Shaping a nanobody against the Veg protein

The nanobody covers a patch of helix, strand and loop on the Veg protein from Actinomycetota, where acidic and basic side chains lie among nonpolar ones.

Target sequence: MKVNVLQRIREDLKECLGEKLKVRANKGRKVVVENMAVLEETYPHVFVVRVDAKTAPGQRISYSYTDIITKTVELSKPDSEEDMFVWLSS

Starting nanobody: QVQLQESGGGLVQPGGSLRLSCAASGSISSVYSMGWYRQTPGNQRELVATITSDGDTTYADSLKGRFTISRENAENTVYLQMNSLKPEDTAIYYCKYLMRDRDGGPKGYWGQGTQVTVSS

In silico complex, binder last:
């Protein structure tokens, strides 16, 4: 991809390394799971969070940057409810 | 722009304490979090601690209990209290503010770093 949305998402996420984020994962049309997680790593195609879930503390989950585009996963700051990628919406 | 200036670093003996300060100046708005990272030569910067604008804190697992992050709302200052220092804590410590930029994405602003050296 040339100048592209995926590269911008990756660059934005690199700014958030170590930050606590609200992760909203869409399991289906009516099933949405929200967890607090810390962004631990960014790789060329995926990023890794460590969820602070009560039932499985310390679980690491990876998502692709494409998952942000398809809204399979949505990332927001805990205190604003605003999507981390305001430029991407609407 | 935003400018961050760290202070409080230095040389300390094992078991000692230091308090780092980070003062922010310039156009500060839409702050999501403030924090401290550290880096040793040849390695990536690693998280030490963050504090959100609402006061929620996060610490690296290996450092929990020895370091405390705090902030002052009115002065845009963040602190890192470091106790029971060990030689492996030797690093350059960086202050970071995470804010929303004008393009609608997250933007991290970094200080120039302050050296902390723990040696007998």
């Amino acid at each position: 991809m040339k100048v592209n949305v995926l590269q911008r998402i990756r660059e934005d996420l690199k700014e958030c390394l170590g930050e606590k984020l609200k992760v909203r994962a869409n399991k289906g049309r009516k099933v949405v799971v929200e967890n607090m997680a810390v962004l631990e790593e960014t790789y060329p195609h995926v990023f890794v969070v460590r969820v602070d879930a009560k039932t499985a503390p310390g679980q690491r989950i990876s998502y692709s940057y494409t998952d942000i585009i398809t809204k399979t996963v949505e990332l927001s700051k805990p205190d604003s409810e605003e999507d981390m990628f305001v430029w991407l919406s609407s | 722009q935003v400018q961050l200036q760290e202070s409080g670093g230095g040389l300390v003996q094992p078991g000692g304490s230091l308090r780092l300060s980070c003062a922010a100046s310039g156009s500060i708005s839409s702050v999501y979090s403030m924090g401290w990272y550290r880096q040793t030569p040849g390695n990536q910067r690693e998280l030490v601690a963050t504090i959100t604008s609402d006061g929620d804190t996060t610490y690296a697992d290996s450092l929990k209990g020895r370091f405390t992050i705090s902030r002052e709302n009115a002065e845009n200052t963040v602190y890192l209290q470091m106790n029971s220092l060990k030689p492996e804590d030797t690093a350059i410590y960086y202050c970071k503010y995470l804010m929303r930029d004008r393009d609608g994405g997250p933007k991290g602003y970094w200080g120039q770093g302050t050296q902390v050296t723990v040696s007998s």

All structures and outcomes here are computed predictions rather than measurements. Numbering runs sequentially along each chain, not by an antibody scheme. Each variant is made from and compared with the current lead, initially the starting nanobody.

Does K107Y carry any binding penalty? Yes, a penalty is predicted. In the binder's CDR3, Lys107 only grazes target Glu15, whereas tyrosine rests against it. The added contact does not explain the decline, though losing a positive charge near an acidic helix may matter.

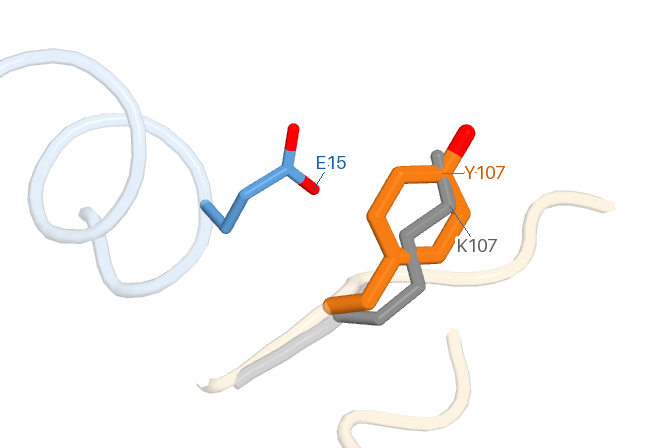
K107Y beside target Glu15, with the old side chain gray, the new one orange and target residues blue. Each close-up shows one of several predicted models, with close polar atoms joined by dashes; only those that persist from model to model count as bonds in the text.

Suppose we swap in L98I: is that an upgrade? No, it is a large predicted downgrade. Leu98 in CDR3 lies against target Glu15, Cys16 and Glu19. Isoleucine misses Glu15, and binder Lys96 loses its salt bridge to target Glu19. Branching closer to the backbone probably spoils the fit, despite the similar chemistry.

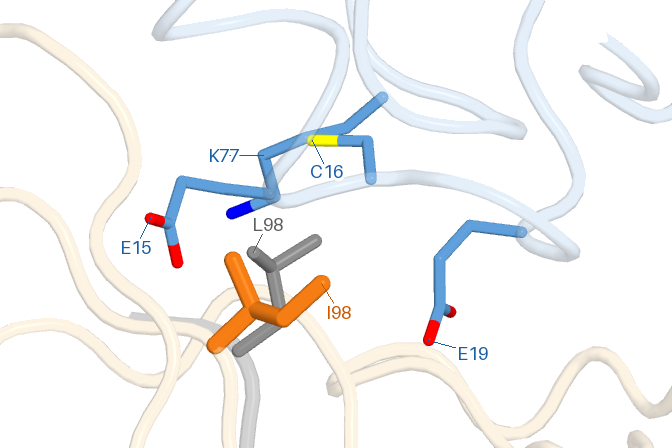
L98I with target Glu15, Cys16, Glu19 and Lys77.

With G105S, does the binder hold the target any differently? Yes, it is predicted to hold on better. Gly105 in CDR3 makes little contact, while serine hydrogen-bonds to Arg8 and Asp12 on the target helix. The backbone of binder Asp103 also bonds to Arg8, and binder Thr58 settles against target Lys20. These gains apparently outweigh a lost backbone bond between binder Gly104 and target Val86. This variant becomes the current lead.

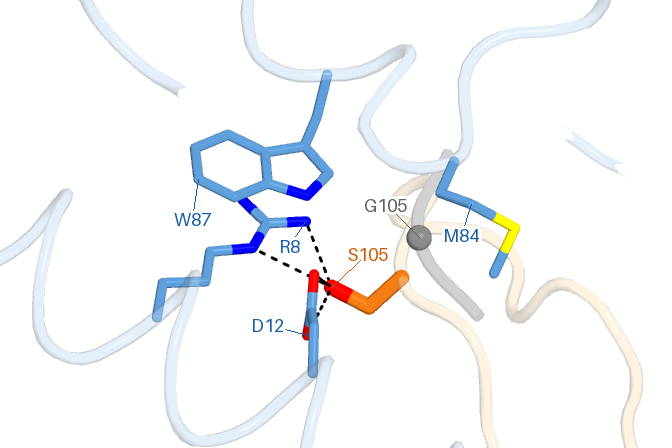
G105S with target Arg8, Asp12, Met84 and Trp87.

Is there a binding penalty from S105W/P106N? Yes, a large one is predicted. In CDR3, Trp105 trades serine's hydrogen bonds for packing against target Arg8 and Trp87. Asn106 hydrogen-bonds to target Asp12 and Met84 but gives up proline's packing on Met84. Binder Asp103 also loses its salt bridge and hydrogen bond to Arg8. Disrupting the polar contacts around that arginine is a plausible cause, but neither mutation can be blamed alone.

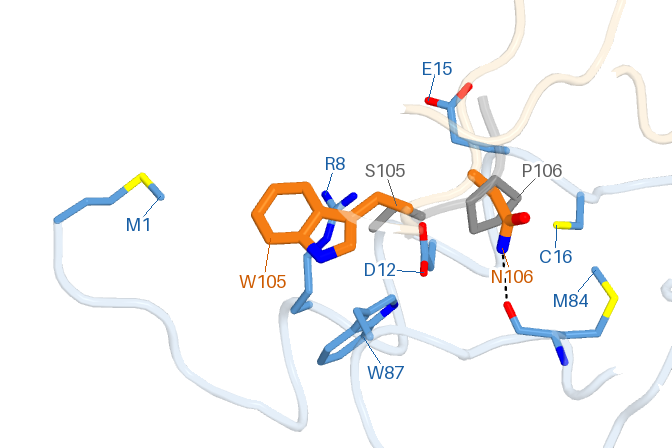
S105W/P106N with target Arg8, Asp12, Cys16, Met84 and Trp87.

Would R100L be an upgrade for binding? No, the prediction is a severe downgrade. Arg100 in CDR3 forms a salt bridge with target Glu82, hydrogen-bonds to the backbone of target Asp83 and leans on target Val86. The leucine variant cannot be placed reliably, so its contacts are unknown. A nonpolar side chain can supply neither polar interaction, which suggests that arginine anchors this acidic loop.

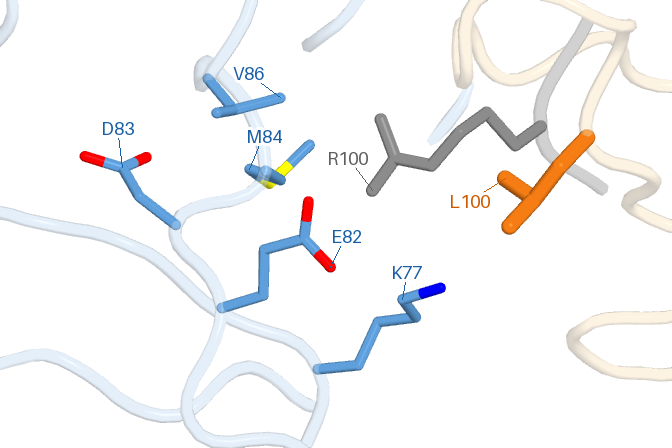
R100L with target Glu82, Asp83, Met84 and Val86.

If we swap in D56R, does the binder's hold change? Not really; the modelled hold is about the same. Asp56 in CDR2 forms a salt bridge with target Lys20, while arginine merely brushes target Pro78 and Asp79. The salt bridge appears dispensable, and the current lead stays.

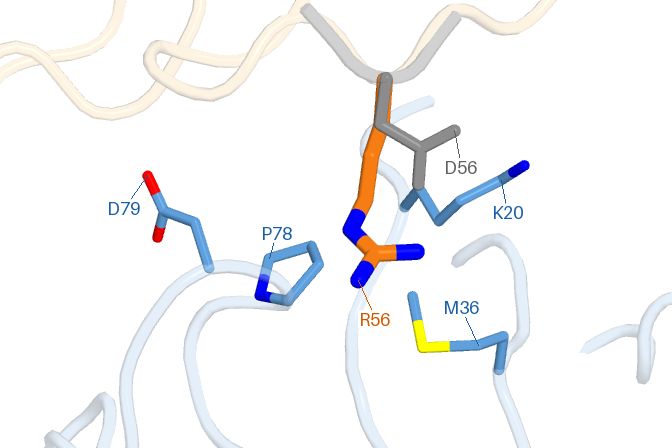
D56R with target Lys20, Met36, Pro78 and Asp79.

Any binding penalty from S53R? None is predicted, and no bonus either. Ser53 in CDR2 scarcely reaches target Asp79 in the current lead. Arginine puts a positive charge near target Lys77, and binder Thr52 loses contact with target Pro78. Nearby acidic residues may offset the repulsion. The mutation is not kept.

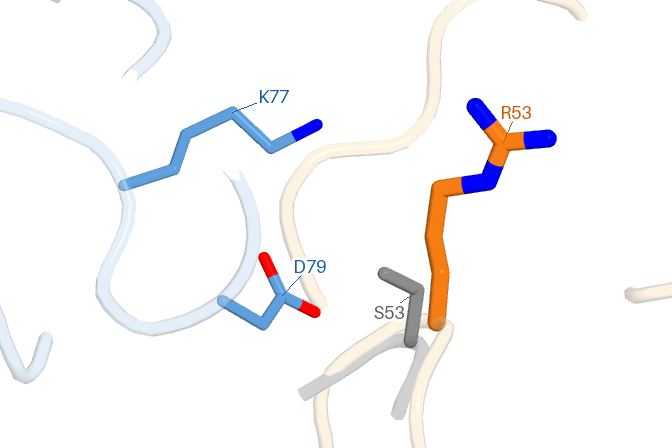
S53R with target Lys77 and Asp79.

Suppose P106M goes in: does binding improve? No, the prediction is more of a wash. Pro106 in CDR3 sits against target Asp12, Cys16 and Met84. Methionine, which has the backbone NH that proline lacks, adds a backbone hydrogen bond to Asp12 but drops the Met84 contact, and binder Ser105 loses its own bond to Asp12. Gains and losses seem to cancel, so proline stays.

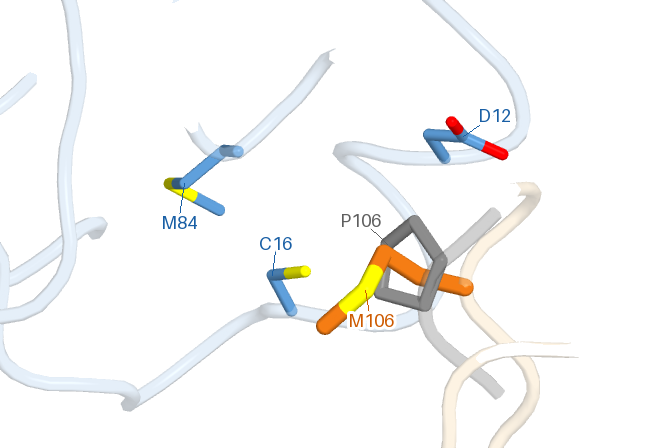
P106M with target Asp12, Cys16 and Met84.

Does D56G alter the binder's grip? No, the computed grip is much as before. Glycine removes the CDR2 salt bridge to target Lys20 and only skims target Asp79. As with arginine here, losing the charge pair seems to cost little, perhaps because water competes well for surface charges. The current lead is unchanged.

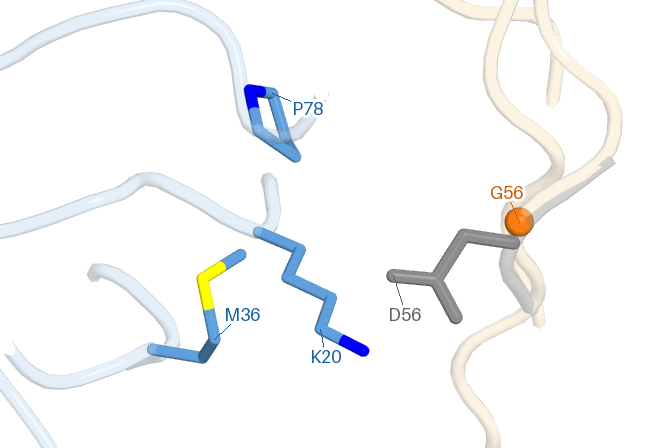
D56G with target Lys20, Met36 and Pro78.

Does binding pay a penalty for D54E/P106F? None; it is a predicted bonus. In CDR2, Glu54 touches the like-charged target Asp79, as aspartate did. In CDR3, Phe106 keeps proline's packing partners, adds target Glu15 and makes a backbone hydrogen bond to target Asp12, which binder Ser105 again releases. Binder Tyr32 and Ser53 gain hydrogen bonds to target Lys77. The ring's broad coverage may explain why this variant outdoes P106M, but neither mutation is tested alone. Both are carried forward.

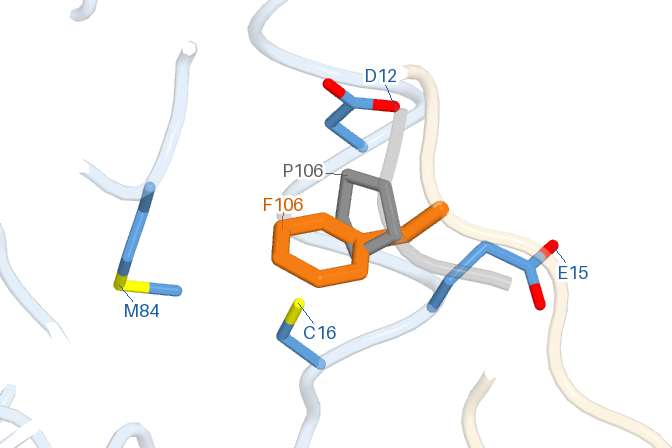
P106F with target Asp12, Glu15, Cys16 and Met84.

Would swapping in G104I be an upgrade? No, it is a steep predicted downgrade. Gly104 in CDR3 hardly meets the target, while isoleucine presses on target Arg8 and Trp87 and bonds to Arg8 through its backbone. Elsewhere, binder Tyr32 loses its hydrogen bond to target Lys77, and binder Asp56 parts from target Lys20 and Asp79. Glycine may permit a loop shape that lets the whole binder seat properly.

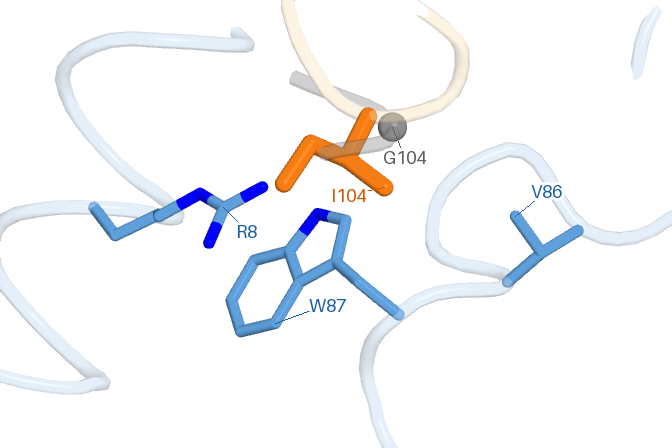
G104I with target Arg8, Val86 and Trp87.

With D56Y, does the binder hold on any differently? Yes, it is expected to hold on better. Asp56 in CDR2 pairs with target Lys20 but also lies against the like-charged target Asp79. Tyrosine gives up the salt bridge and rests on target Pro78 and Asp79. Arginine and glycine removed the negative charge without benefit in an earlier lead, so ring packing is the likelier explanation. Tyr56 joins the current lead.

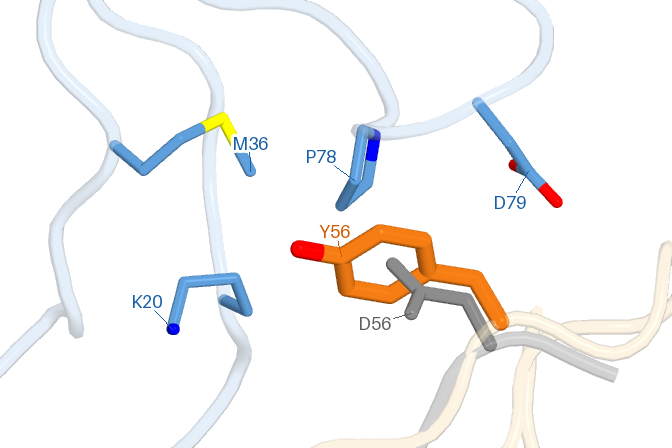
D56Y with target Lys20, Met36, Pro78 and Asp79.

Is there any binding cost to T52D? Yes, a penalty is predicted. Thr52 in CDR2 touches target Lys77 and hydrogen-bonds to target Asp79. Aspartate loses both interactions and sets a negative charge beside Asp79, while binder Glu54 loses its salt bridge to Lys77. Replacing a hydrogen-bond donor with a repelling charge probably unsettles the loop.

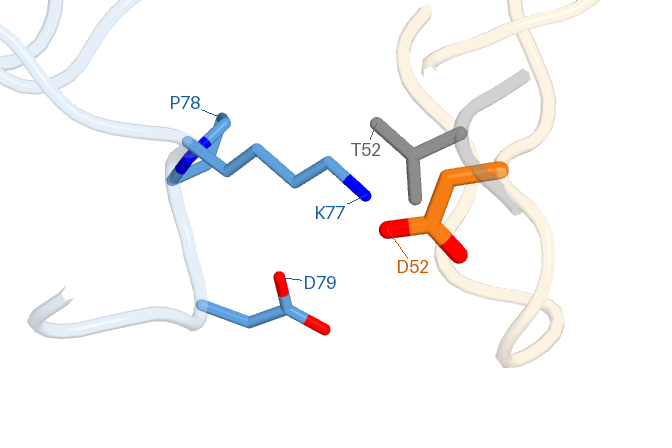
T52D with target Lys77, Pro78 and Asp79.

Suppose we introduce T58L: is that an upgrade? No, it is a modelled downgrade. Thr58 in CDR2 lies against target Lys20, and leucine keeps that contact while also reaching target Val38. The contacts do not account for the decline.

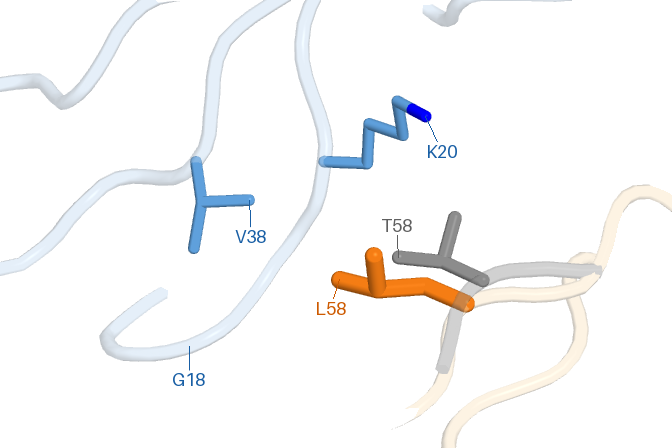
T58L with target Gly18, Lys20 and Val38.

Does Y32V/E54H change how the binder holds the target? Yes, it is predicted to lose much of its hold. In CDR1, Val32 still touches target Lys77 but lacks Tyr32's backbone hydrogen bond to it. In CDR2, His54 gives up glutamate's salt bridge to Lys77 and its packing along the adjoining target loop. Binder Thr52 and Ser53 also let go of Lys77. The weakened network around that lysine probably matters, though the mutations' effects cannot be separated.

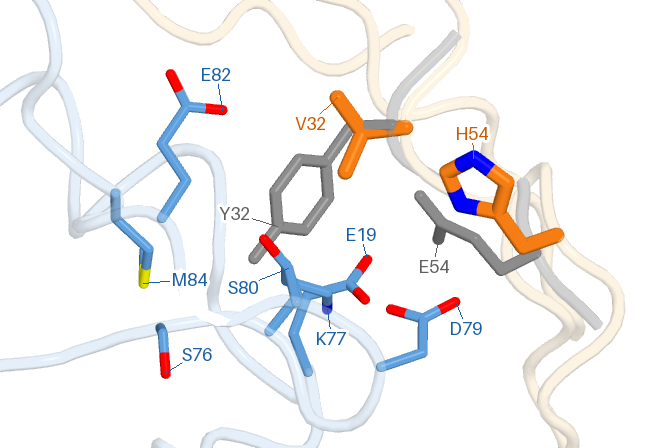
Y32V/E54H with target Lys77, Asp79, Ser80 and Glu82.

Any binding penalty from Y32R/Y56L? Yes, a heavy one is predicted. In CDR1, Arg32 replaces tyrosine's packing and hydrogen bond at target Lys77 with a nearby like charge. In CDR2, Leu56 keeps contact with target Pro78 but not Asp79. Binder Thr52, Ser53 and Glu54 all lose contacts with Lys77. Repulsion is a reasonable suspect, but either mutation could contribute.

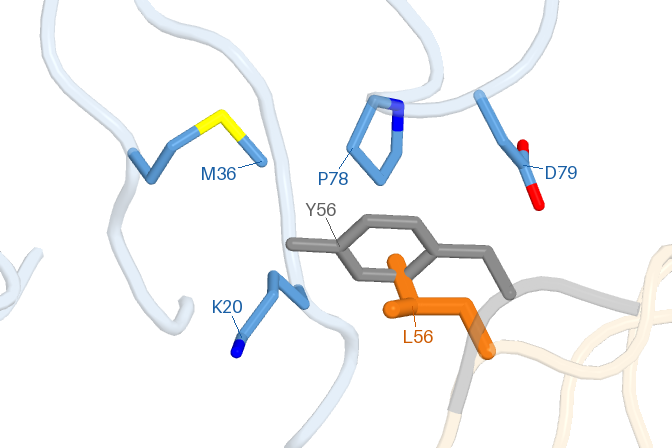
Y56L with target Lys20, Met36, Pro78 and Asp79.

The best design overall carries D54E/D56Y/G105S/P106F. It is predicted to bind far better than the starting nanobody, and its interface is modelled with confidence.

Final sequence: QVQLQESGGGLVQPGGSLRLSCAASGSISSVYSMGWYRQTPGNQRELVATITSEGYTTYADSLKGRFTISRENAENTVYLQMNSLKPEDTAIYYCKYLMRDRDGSFKGYWGQGTQVTVSS

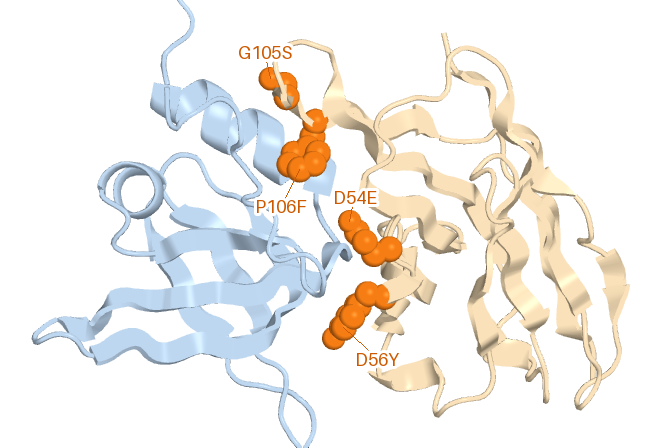
The final complex, with the target pale blue, the binder pale orange and the D54E/D56Y/G105S/P106F side chains as orange spheres.

Along the target helix, the predictions favor a small hydrogen-bonding serine at binder position 105, which joins binder Asp103 in holding target Arg8. They also favor leucine at binder position 98 and, at least together with Glu54, phenylalanine at 106. Farther along the target, they favor binder Arg100 against target Glu82, an aromatic ring at binder position 56 over target Pro78, and binder Tyr32, Thr52, Ser53 and Glu54 gathered around target Lys77, although position 53 tolerated arginine earlier.

On the binder, the predictions argue against isoleucine at 98 or 104, aspartate at 52, leucine at 58 or 100, and tyrosine in place of Lys107. They also disfavor paired mutations that dismantle the contacts around target Arg8 or Lys77. Extra bulk alone is no reliable gain, and it is best tried where the surrounding polar network can stay largely intact.